# Antibody mutations at the surface of a DUF4926 domain

The antibody Fv described here covers a patch of strands and adjoining loops on a DUF4926 domain-containing protein from Cytophagia. The patch is largely polar, with several acidic side chains and a lysine. All structures, and all verdicts on whether a mutation raises, lowers or preserves binding, come from computation rather than measurement.

Target sequence: MFGLFKKKKKEEGPRQILDINGMPIEVGGKVKALRYDLGVCTVELEGKEYFYVSDESGQKVSFTKFFDAATKNQKVEVV

Starting Fv: VH: EVQLVESGGGLVQPGGSLRLSCAASGFTFSSDRMVWVRQAPGKGLEWVAFISYSGKYKYYADTMKGRFTISRDNSKNTLYLQMNSLRAEDTAVYYCTRDDLGSDLFDVWGQGTLVTVSS VL: DIQMTQSPSSLSASVGDRVTITCSASSSNSNLYWYQQKPGKSPKPWIYRATNLVSGVPSRFSGSGSGTDFTLTISSLQPEDFATYYCQHRHGQIRTFGQGTKVEIK

This is the structural model for those sequences.
Amino acid sequence: MFGLFKKKKKEEGPRQILDINGMPIEVGGKVKALRYDLGVCTVELEGKEYFYVSDESGQKVSFTKFFDAATKNQKVEVV
Amino acid sequence: EVQLVESGGGLVQPGGSLRLSCAASGFTFSSDRMVWVRQAPGKGLEWVAFISYSGKYKYYADTMKGRFTISRDNSKNTLYLQMNSLRAEDTAVYYCTRDDLGSDLFDVWGQGTLVTVSS
Amino acid sequence: DIQMTQSPSSLSASVGDRVTITCSASSSNSNLYWYQQKPGKSPKPWIYRATNLVSGVPSRFSGSGSGTDFTLTISSLQPEDFATYYCQHRHGQIRTFGQGTKVEIK
């Protein structure tokens, strides 16, 4: 039987990644970062990893550094 | 209506210095990232330098490291490139261009100013 | 430090031909751009983020690819498409241009 494979380690389809307000985040899109004083960022995908890249500084920070425990979403605002 | 106009190009001897200017009009210059790109005669495009909209962050191609300085004066809507220790291989048309925040394209270009480095 | 390889360096084709230009990056990134430049003129933005045509670019142009390998295609070459095409990769605030592909009409 198969019933326990909930999108686990296998190749799952893309998940909708949301900002702090529940708005979808898209590659190439712009977000205002709410951490690390990055200002407005461009969303980049490099391999299978997602990053916020500051439009002013070029500083690149992984999506993993923006998890908001309260909402389970990204601590950014789509602009 | 959006325009960039380069000036300050000319003939200079090796080891010399030259300062390029780029006058911006028709957009809010202080809100946009700016770039210098060059093109040697008959050759391809080469990225030279970047400056953030506040002027706080600057990046240079490795071949210009330590010789060129990008700067901006937002009160005068003007971008600059100070070029020192010039070499023959710096001979090129120099373009200023806008690194557009929305598209991340170099979307507005000047017509360029020619720098010739020759004895 | 991104290396960009664009090919071919030049090509000649007849009006109506399908033309394909390739651009390969040394590392995976989705931020690839194309510019058109005619002799004696400044470059023009042409395609952004690999596949999106700039407003006013004829629909015979298309961009495709992802990761490290990208193409610009002209489905039916026209006389006004005689130009040099440059790909450009973005890494942070640093940009790297390909060497260019000169398209000549036979």
């Amino acid at each position: 039987m198969f019933g326990l494979f909930k999108k686990k380690k296998k190749e799952e389809g893309p998940r909708q990644i949301l900002d702090i307000n529940g708005m979808p985040i898209e590659v190439g899109g712009k977000v205002k970062a709410l951490r690390y004083d990055l200002g407005v960022c461009t969303v980049e995908l490099e391999g299978k990893e997602y990053f916020y890249v500051s439009d002013e500084s070029g500083q690149k920070v992984s999506f993993t550094k923006f998890f908001d425990a309260a909402t389970k979403n990204q601590k950014v605002e789509v602009v | 209506e959006v325009q960039l106009v380069e000036s300050g190009g000319g003939l200079v001897q090796p080891g010399g210095s030259l300062r390029l200017s780029c006058a911006a009009s028709g957009f809010t210059f202080s809100s946009d990232r700016m770039v210098w790109v060059r093109q040697a005669p008959g050759k391809g495009l080469e990225w030279v330098a970047f400056i953030s909209y506040s002027g706080k962050y600057k990046y240079y191609a490795d071949t210009m490291k330590g010789r060129f300085t990008i700067s901006r004066d937002n009160s005068k809507n003007t971008l600059y490139l100070q070029m020192n220790s010039l070499r023959a291989e710096d001979t090129a048309v120099y373009y200023c261009t806008r690194d557009d925040l929305g598209s991340d394209l170099f979307d507005v270009w000047g017509q360029g100013t020619l720098v010739t480095v020759s004895s | 430090d991104i290396q960009m390889t664009q090919s071919p360096s030049s090509l000649s084709a007849s009006v109506g031909d399908r033309v394909t230009i390739t651009c390969s990056a040394s590392s995976s990134n989705s931020n690839l751009y194309w510019y058109q430049q005619k002799p004696g003129k400044s470059p023009k933005p042409w395609i952004y983020r690999a596949t999106n045509l700039v407003s006013g670019v004829p629909s015979r142009f298309s961009g495709s690819g992802s990761g490290t390998d990208f193409t610009l295609t002209i489905s039916s070459l026209q006389p006004e498409d005689f130009a040099t095409y440059y790909c450009q990769h973005r890494h942070g605030q640093i940009r790297t241009f390909g060497q260019g592909t000169k398209v000549e009409i036979k």

Binder residues carry the prefix H: (heavy chain) or L: (light chain), and unprefixed residues belong to the target. Numbering is sequential along each chain. Each mutant is built on and compared with the baseline, the best design up to that point.

## CDR-H2 and CDR-L3 at the acidic patch

H:Tyr57Lys appears to impair predicted binding to the target. The tyrosine, in CDR-H2, rests against the loop residues Glu56 and Ser57, whereas the lysine mutant cannot be placed reliably on the target. A positive charge might seem to suit Glu56, but a flexible chain probably replaces the broad face of a ring poorly. Tyrosine stays.

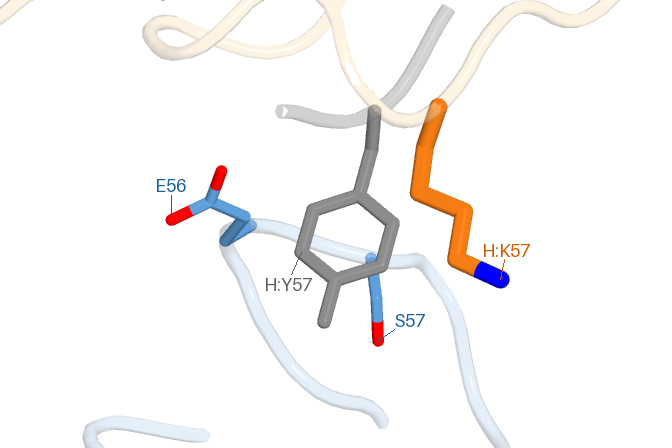
H:Tyr57Lys beside Glu56 and Ser57, with the old side chain gray, the new one orange and target residues blue. Here and below, any dashes link polar atoms that lie close in one sampled model; some don't hold up in repeat predictions, and the text doesn't count them.

For L:Arg90Leu, computed binding is lower. This CDR-L3 arginine forms a salt bridge with Glu44, on a target strand, and the mutant has no dependable bound structure. Leucine offers the carboxylate neither charge nor hydrogen bonds, which may explain the loss. Arginine is kept.

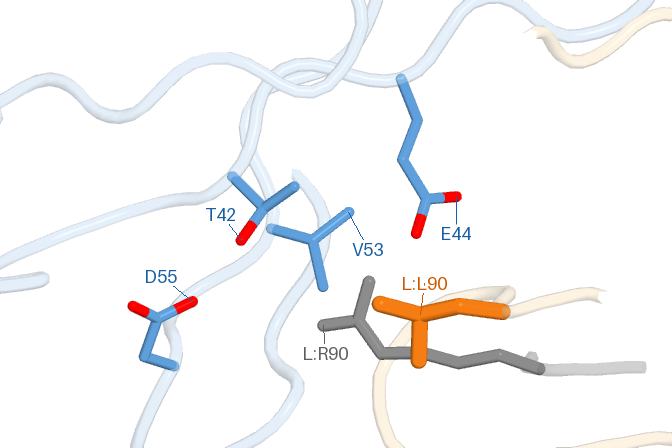
L:Arg90Leu with Thr42, Glu44, Val53 and Asp55.

H:Tyr53His leaves predicted binding about level with the baseline. Histidine preserves this CDR-H2 position's packing on Glu56 and adds a hydrogen bond to it. Elsewhere, L:Arg90 moves from Glu44 to Thr42 and Asp55, while hydrogen bonds from L:Asn31 to Glu44 and from the H:Ser54 backbone to Glu56 disappear. Gains and losses may cancel, and the mutation is not adopted.

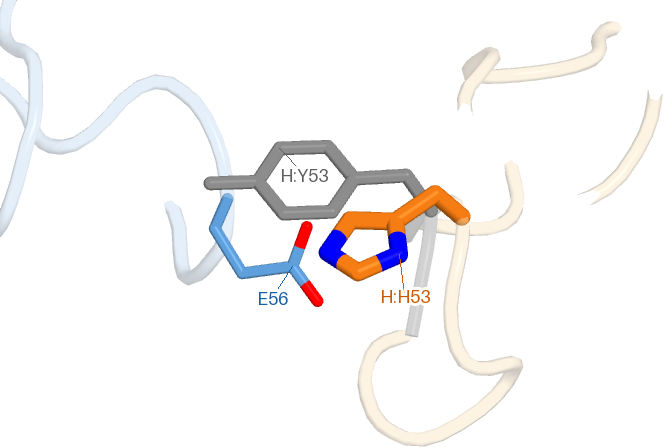
H:Tyr53His next to Glu56.

With H:Tyr53Trp, the modelled consequence is that binding improves. Tyrosine packs only on Glu56, but tryptophan spans Asp55 and Glu56 and hydrogen-bonds to the latter. Since histidine also makes such a bond without benefit, the larger ring is the likelier cause. The L:Ser28 and L:Gly92 backbones gain bonds to Gly47 and Glu44, respectively, while H:Leu101 leaves Asp55 and L:Asn31 loses its bond to Glu44. This mutant becomes the baseline.

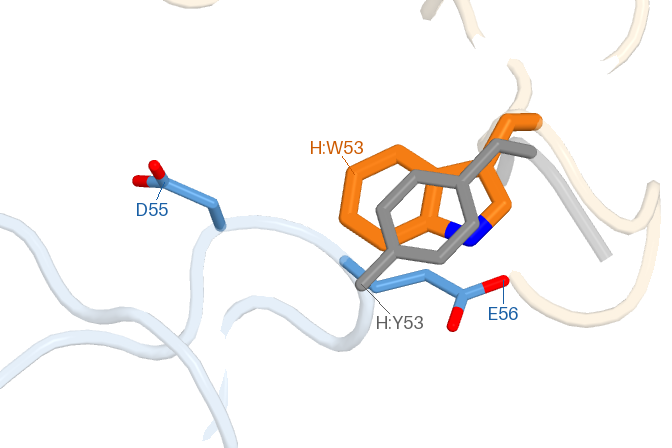
H:Tyr53Trp with Asp55 and Glu56.

With L:Gln93Leu in place, predicted binding rises. The CDR-L3 glutamine hydrogen-bonds to the backbone of Ser54, Asp55 and Glu56 and touches Gly58. Leucine gives up those bonds and lies against Asp55, Ser57 and Gly58; the H:Trp53 and L:Ser28 hydrogen bonds also lapse. Nonpolar packing may be worth more here than polar bonds that must compete with water. Leucine is carried forward.

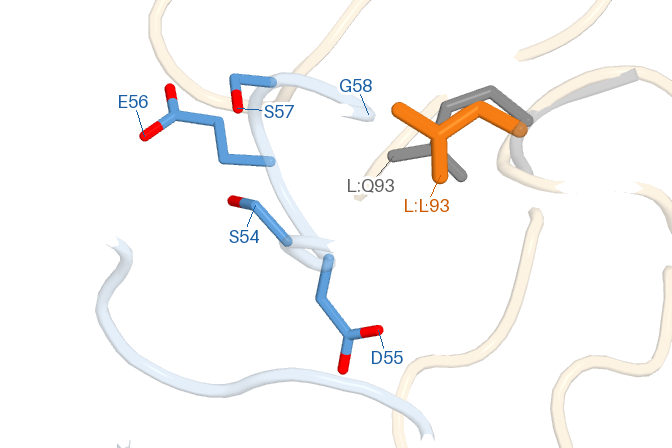
L:Gln93Leu along the segment from Ser54 to Gly58.

Our model suggests that H:Tyr57Phe has little effect on recognition of the target. Phenylalanine covers Glu56 and Ser57 as tyrosine does, while H:Trp53 regains its bond to Glu56 and L:Asn29 meets Glu46. Taken with the lysine mutant, this implies that the ring matters and the hydroxyl is dispensable. The baseline is unchanged.

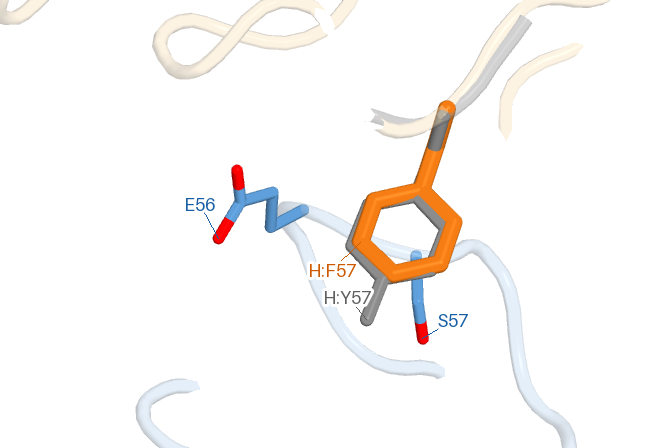
H:Tyr57Phe against Glu56 and Ser57.

## The first and second CDRs and their neighbors

H:Arg33Tyr + L:Gly92Ser appears to impair predicted binding severely. In the baseline, the CDR-H1 arginine forms a salt bridge with Asp55 and a hydrogen bond to its backbone, despite lying near the like charge of Lys30. The CDR-L3 glycine bonds to Glu44 through its backbone. No reliable complex emerges for the mutant. Lost charge pairing or crowding by the serine could be responsible, but the two cannot be separated, and both mutations are dropped.

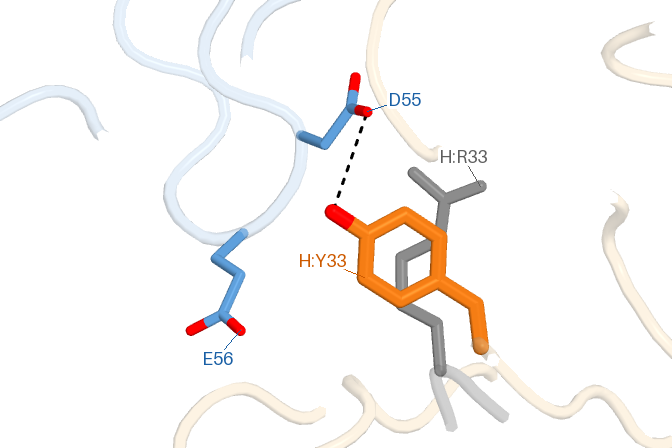
H:Arg33Tyr, from the double mutant, with Asp55 and Glu56.

For H:Ser52Ala, computed binding is roughly steady. The CDR-H2 serine both packs on Glu56 and hydrogen-bonds to it, whereas alanine only packs. The H:Ser54 backbone bond to Glu56 is lost too, so neither bond seems essential. Serine remains in the baseline.

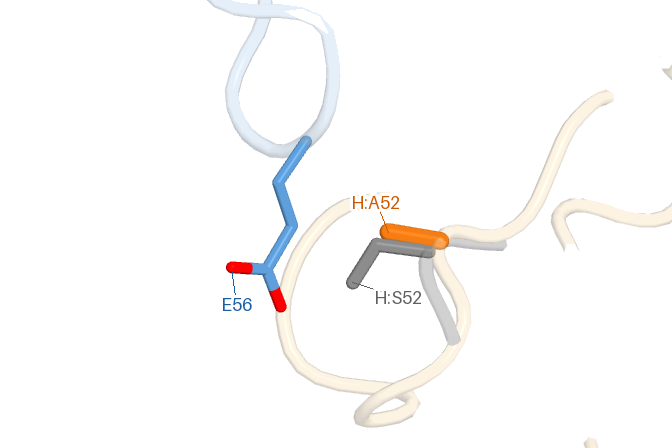
H:Ser52Ala beside Glu56.

L:Ser30Arg on the binder leaves predicted binding essentially flat. This CDR-L1 serine only grazes Val27, and arginine finds no lasting partner, as might be expected at the rim of an interface. L:Arg90 loses a salt bridge with Asp55 but also escapes the like charge of Lys30. The mutation is not retained.

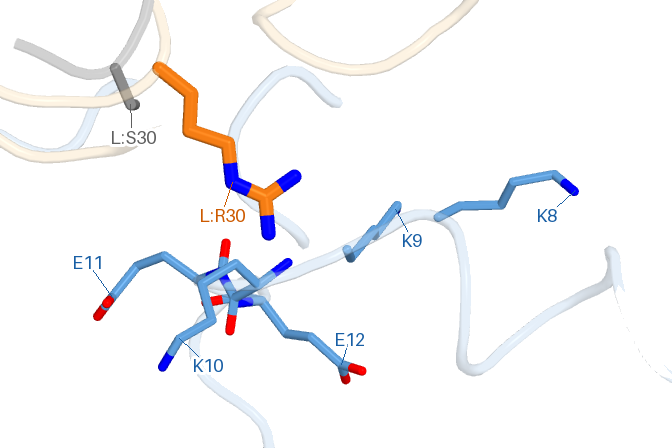
L:Ser30Arg with target residues Lys8 to Glu12, the old binder being superposed on the new pose.

## CDR-H3 and the region around Lys30

For the pair H:Gly102Ser + H:Asp104Tyr, the prediction is that binding worsens sharply. Position H:102 makes only marginal contact with Lys30 as either residue. H:Asp104 forms a salt bridge with Lys30, though it sits near the like-charged Asp55; tyrosine instead packs on Thr42 and hydrogen-bonds to Asp55. L:Arg90 loses its bridge to Asp55, and L:Asn31 regains its bond to Glu44. Removing the lysine's charge partner is a plausible cause, although the serine may contribute. Neither mutation is kept.

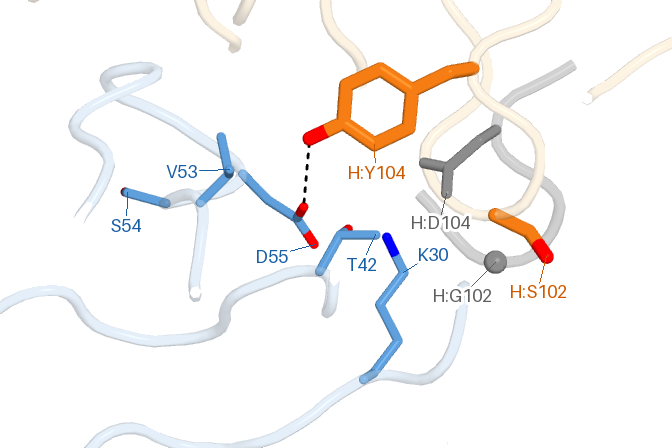
H:Gly102Ser + H:Asp104Tyr among Lys30, Thr42, Val53, Ser54 and Asp55.

With H:Phe106Leu + L:Leu93Gln in place, modelled binding falls. Neither residue at H:106 holds a contact with the target. Glutamine at L:93 restores its backbone hydrogen bonds to the loop but gives up packing on Asp55 and Ser57. H:Trp53 and L:Arg49 gain bonds to Glu56 and Gly28, respectively, and L:Arg90 parts from Asp55. The decline agrees with the earlier preference for leucine at L:93, though an indirect effect of H:106 cannot be excluded. The baseline stands.

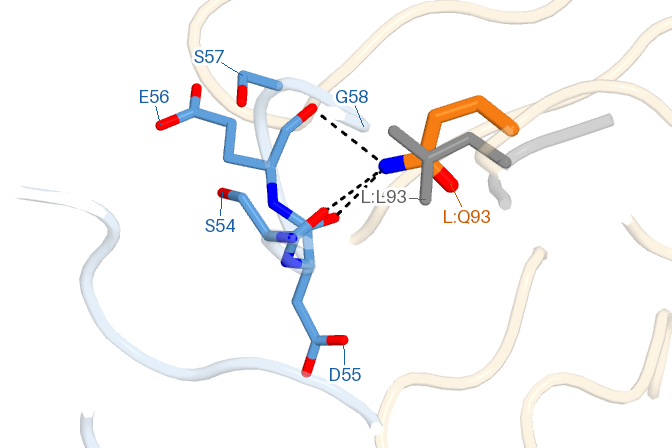
L:Leu93Gln, from the double mutant, beside residues Ser54 to Gly58.

Our model suggests that H:Leu101Ser + H:Gly102Arg enhances recognition of the target. Position H:101 keeps its backbone hydrogen bond to Lys30, and arginine, like glycine, only brushes that lysine. H:Trp53 recovers its bond to Glu56, and L:Arg90 moves away from Lys30 and Asp55, but both shifts also occur in mutants that fare worse. The contacts therefore do not explain the gain, and neither mutation can be credited alone. Both enter the baseline.

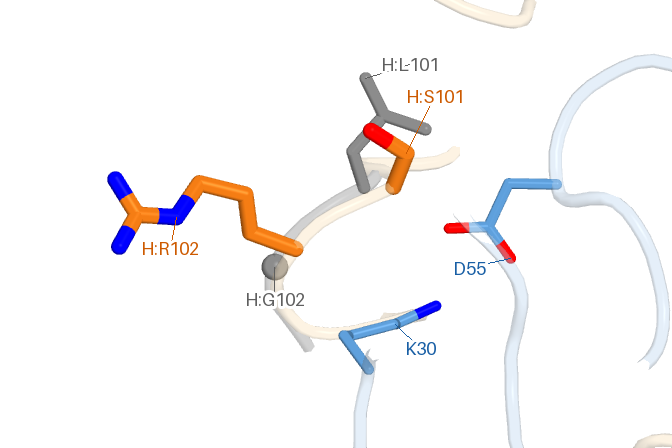
H:Leu101Ser + H:Gly102Arg near Lys30 and Asp55.

## CDR-H2 at the Asp55–Ser57 loop, and CDR-L2

H:Ser54Tyr + L:Arg49Leu appears to weaken predicted binding greatly. H:Ser54 holds Glu56 through both backbone and side chain, whereas tyrosine scarcely reaches it, and H:Ser52 and H:Trp53 lose their hydrogen bonds to Glu56 as well. In CDR-L2, leucine packs on Gly28 as arginine does. The bulky tyrosine probably disrupts the site around Glu56, although losing the arginine's charge may also matter. The pair is discarded.

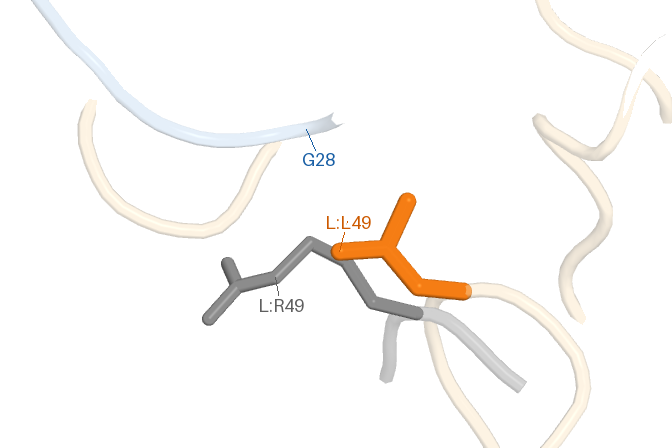
L:Arg49Leu, from the double mutant, next to Gly28.

For H:Tyr59Thr, computed binding is lower. The tyrosine hydrogen-bonds to the backbone of Ser57, while threonine makes no persistent contact. It too has a hydroxyl, but is presumably too short to span the gap. Tyrosine is retained.

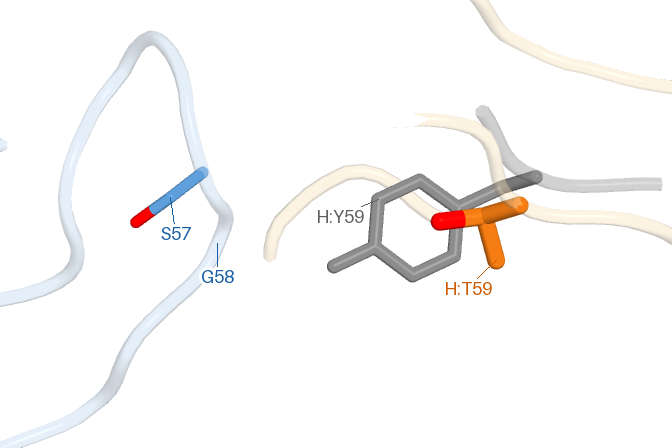
H:Tyr59Thr with Ser57 and Gly58.

H:Ser52His sends predicted binding far below the baseline. Serine packs and hydrogen-bonds against Glu56, but the histidine mutant yields no trustworthy binding arrangement. Because alanine is tolerated, the likely problem is the bulk of the ring rather than the missing hydroxyl. Serine stays.

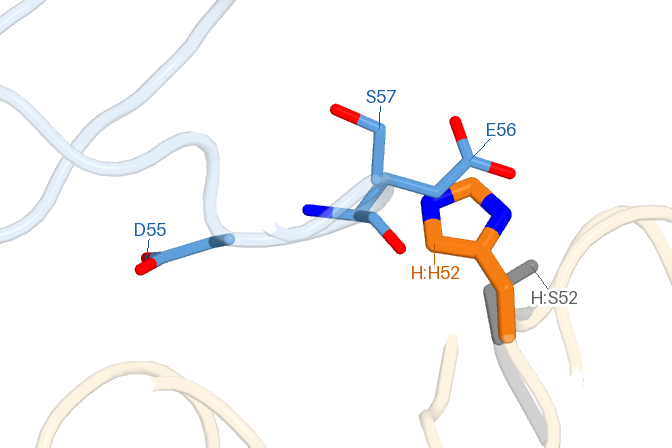
H:Ser52His with Asp55, Glu56 and Ser57, the mutant being superposed on the earlier design's pose.

## The interface as a whole

The best design carries H:Tyr53Trp + H:Leu101Ser + H:Gly102Arg + L:Gln93Leu. Its predicted binding is far better than that of the starting Fv, and its interface is modelled with moderate confidence.

Final Fv: VH: EVQLVESGGGLVQPGGSLRLSCAASGFTFSSDRMVWVRQAPGKGLEWVAFISWSGKYKYYADTMKGRFTISRDNSKNTLYLQMNSLRAEDTAVYYCTRDDSRSDLFDVWGQGTLVTVSS VL: DIQMTQSPSSLSASVGDRVTITCSASSSNSNLYWYQQKPGKSPKPWIYRATNLVSGVPSRFSGSGSGTDFTLTISSLQPEDFATYYCQHRHGLIRTFGQGTKVEIK

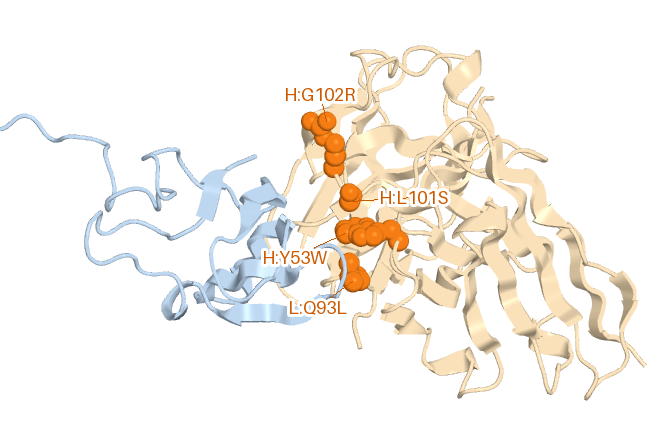
The final complex, with the target pale blue, the binder pale orange and side chains that differ from the start as orange spheres.

The predictions favor a binder that encloses the Asp55–Ser57 loop. Small residues at H:52 and H:54 sit against Glu56, supported by tryptophan at H:53 and an aromatic ring at H:57. Tyrosine at H:59 reaches the Ser57 backbone, and leucine at L:93 covers the loop through to Gly58. Serine at H:101 and arginine at H:102 are favored as a pair, for reasons that remain unclear.

Charge pairing completes the modelled interface: L:Arg90 with Glu44, H:Arg33 with Asp55, and H:Asp104 with Lys30. The evidence for the latter two, and for a small residue at H:54, comes only from double mutants. The predictions argue against removing these charges, crowding Glu56 from H:52 or H:54, shortening H:59, or replacing the H:57 ring with lysine. Extra hydrogen bonds alone do not reliably improve computed binding to this surface.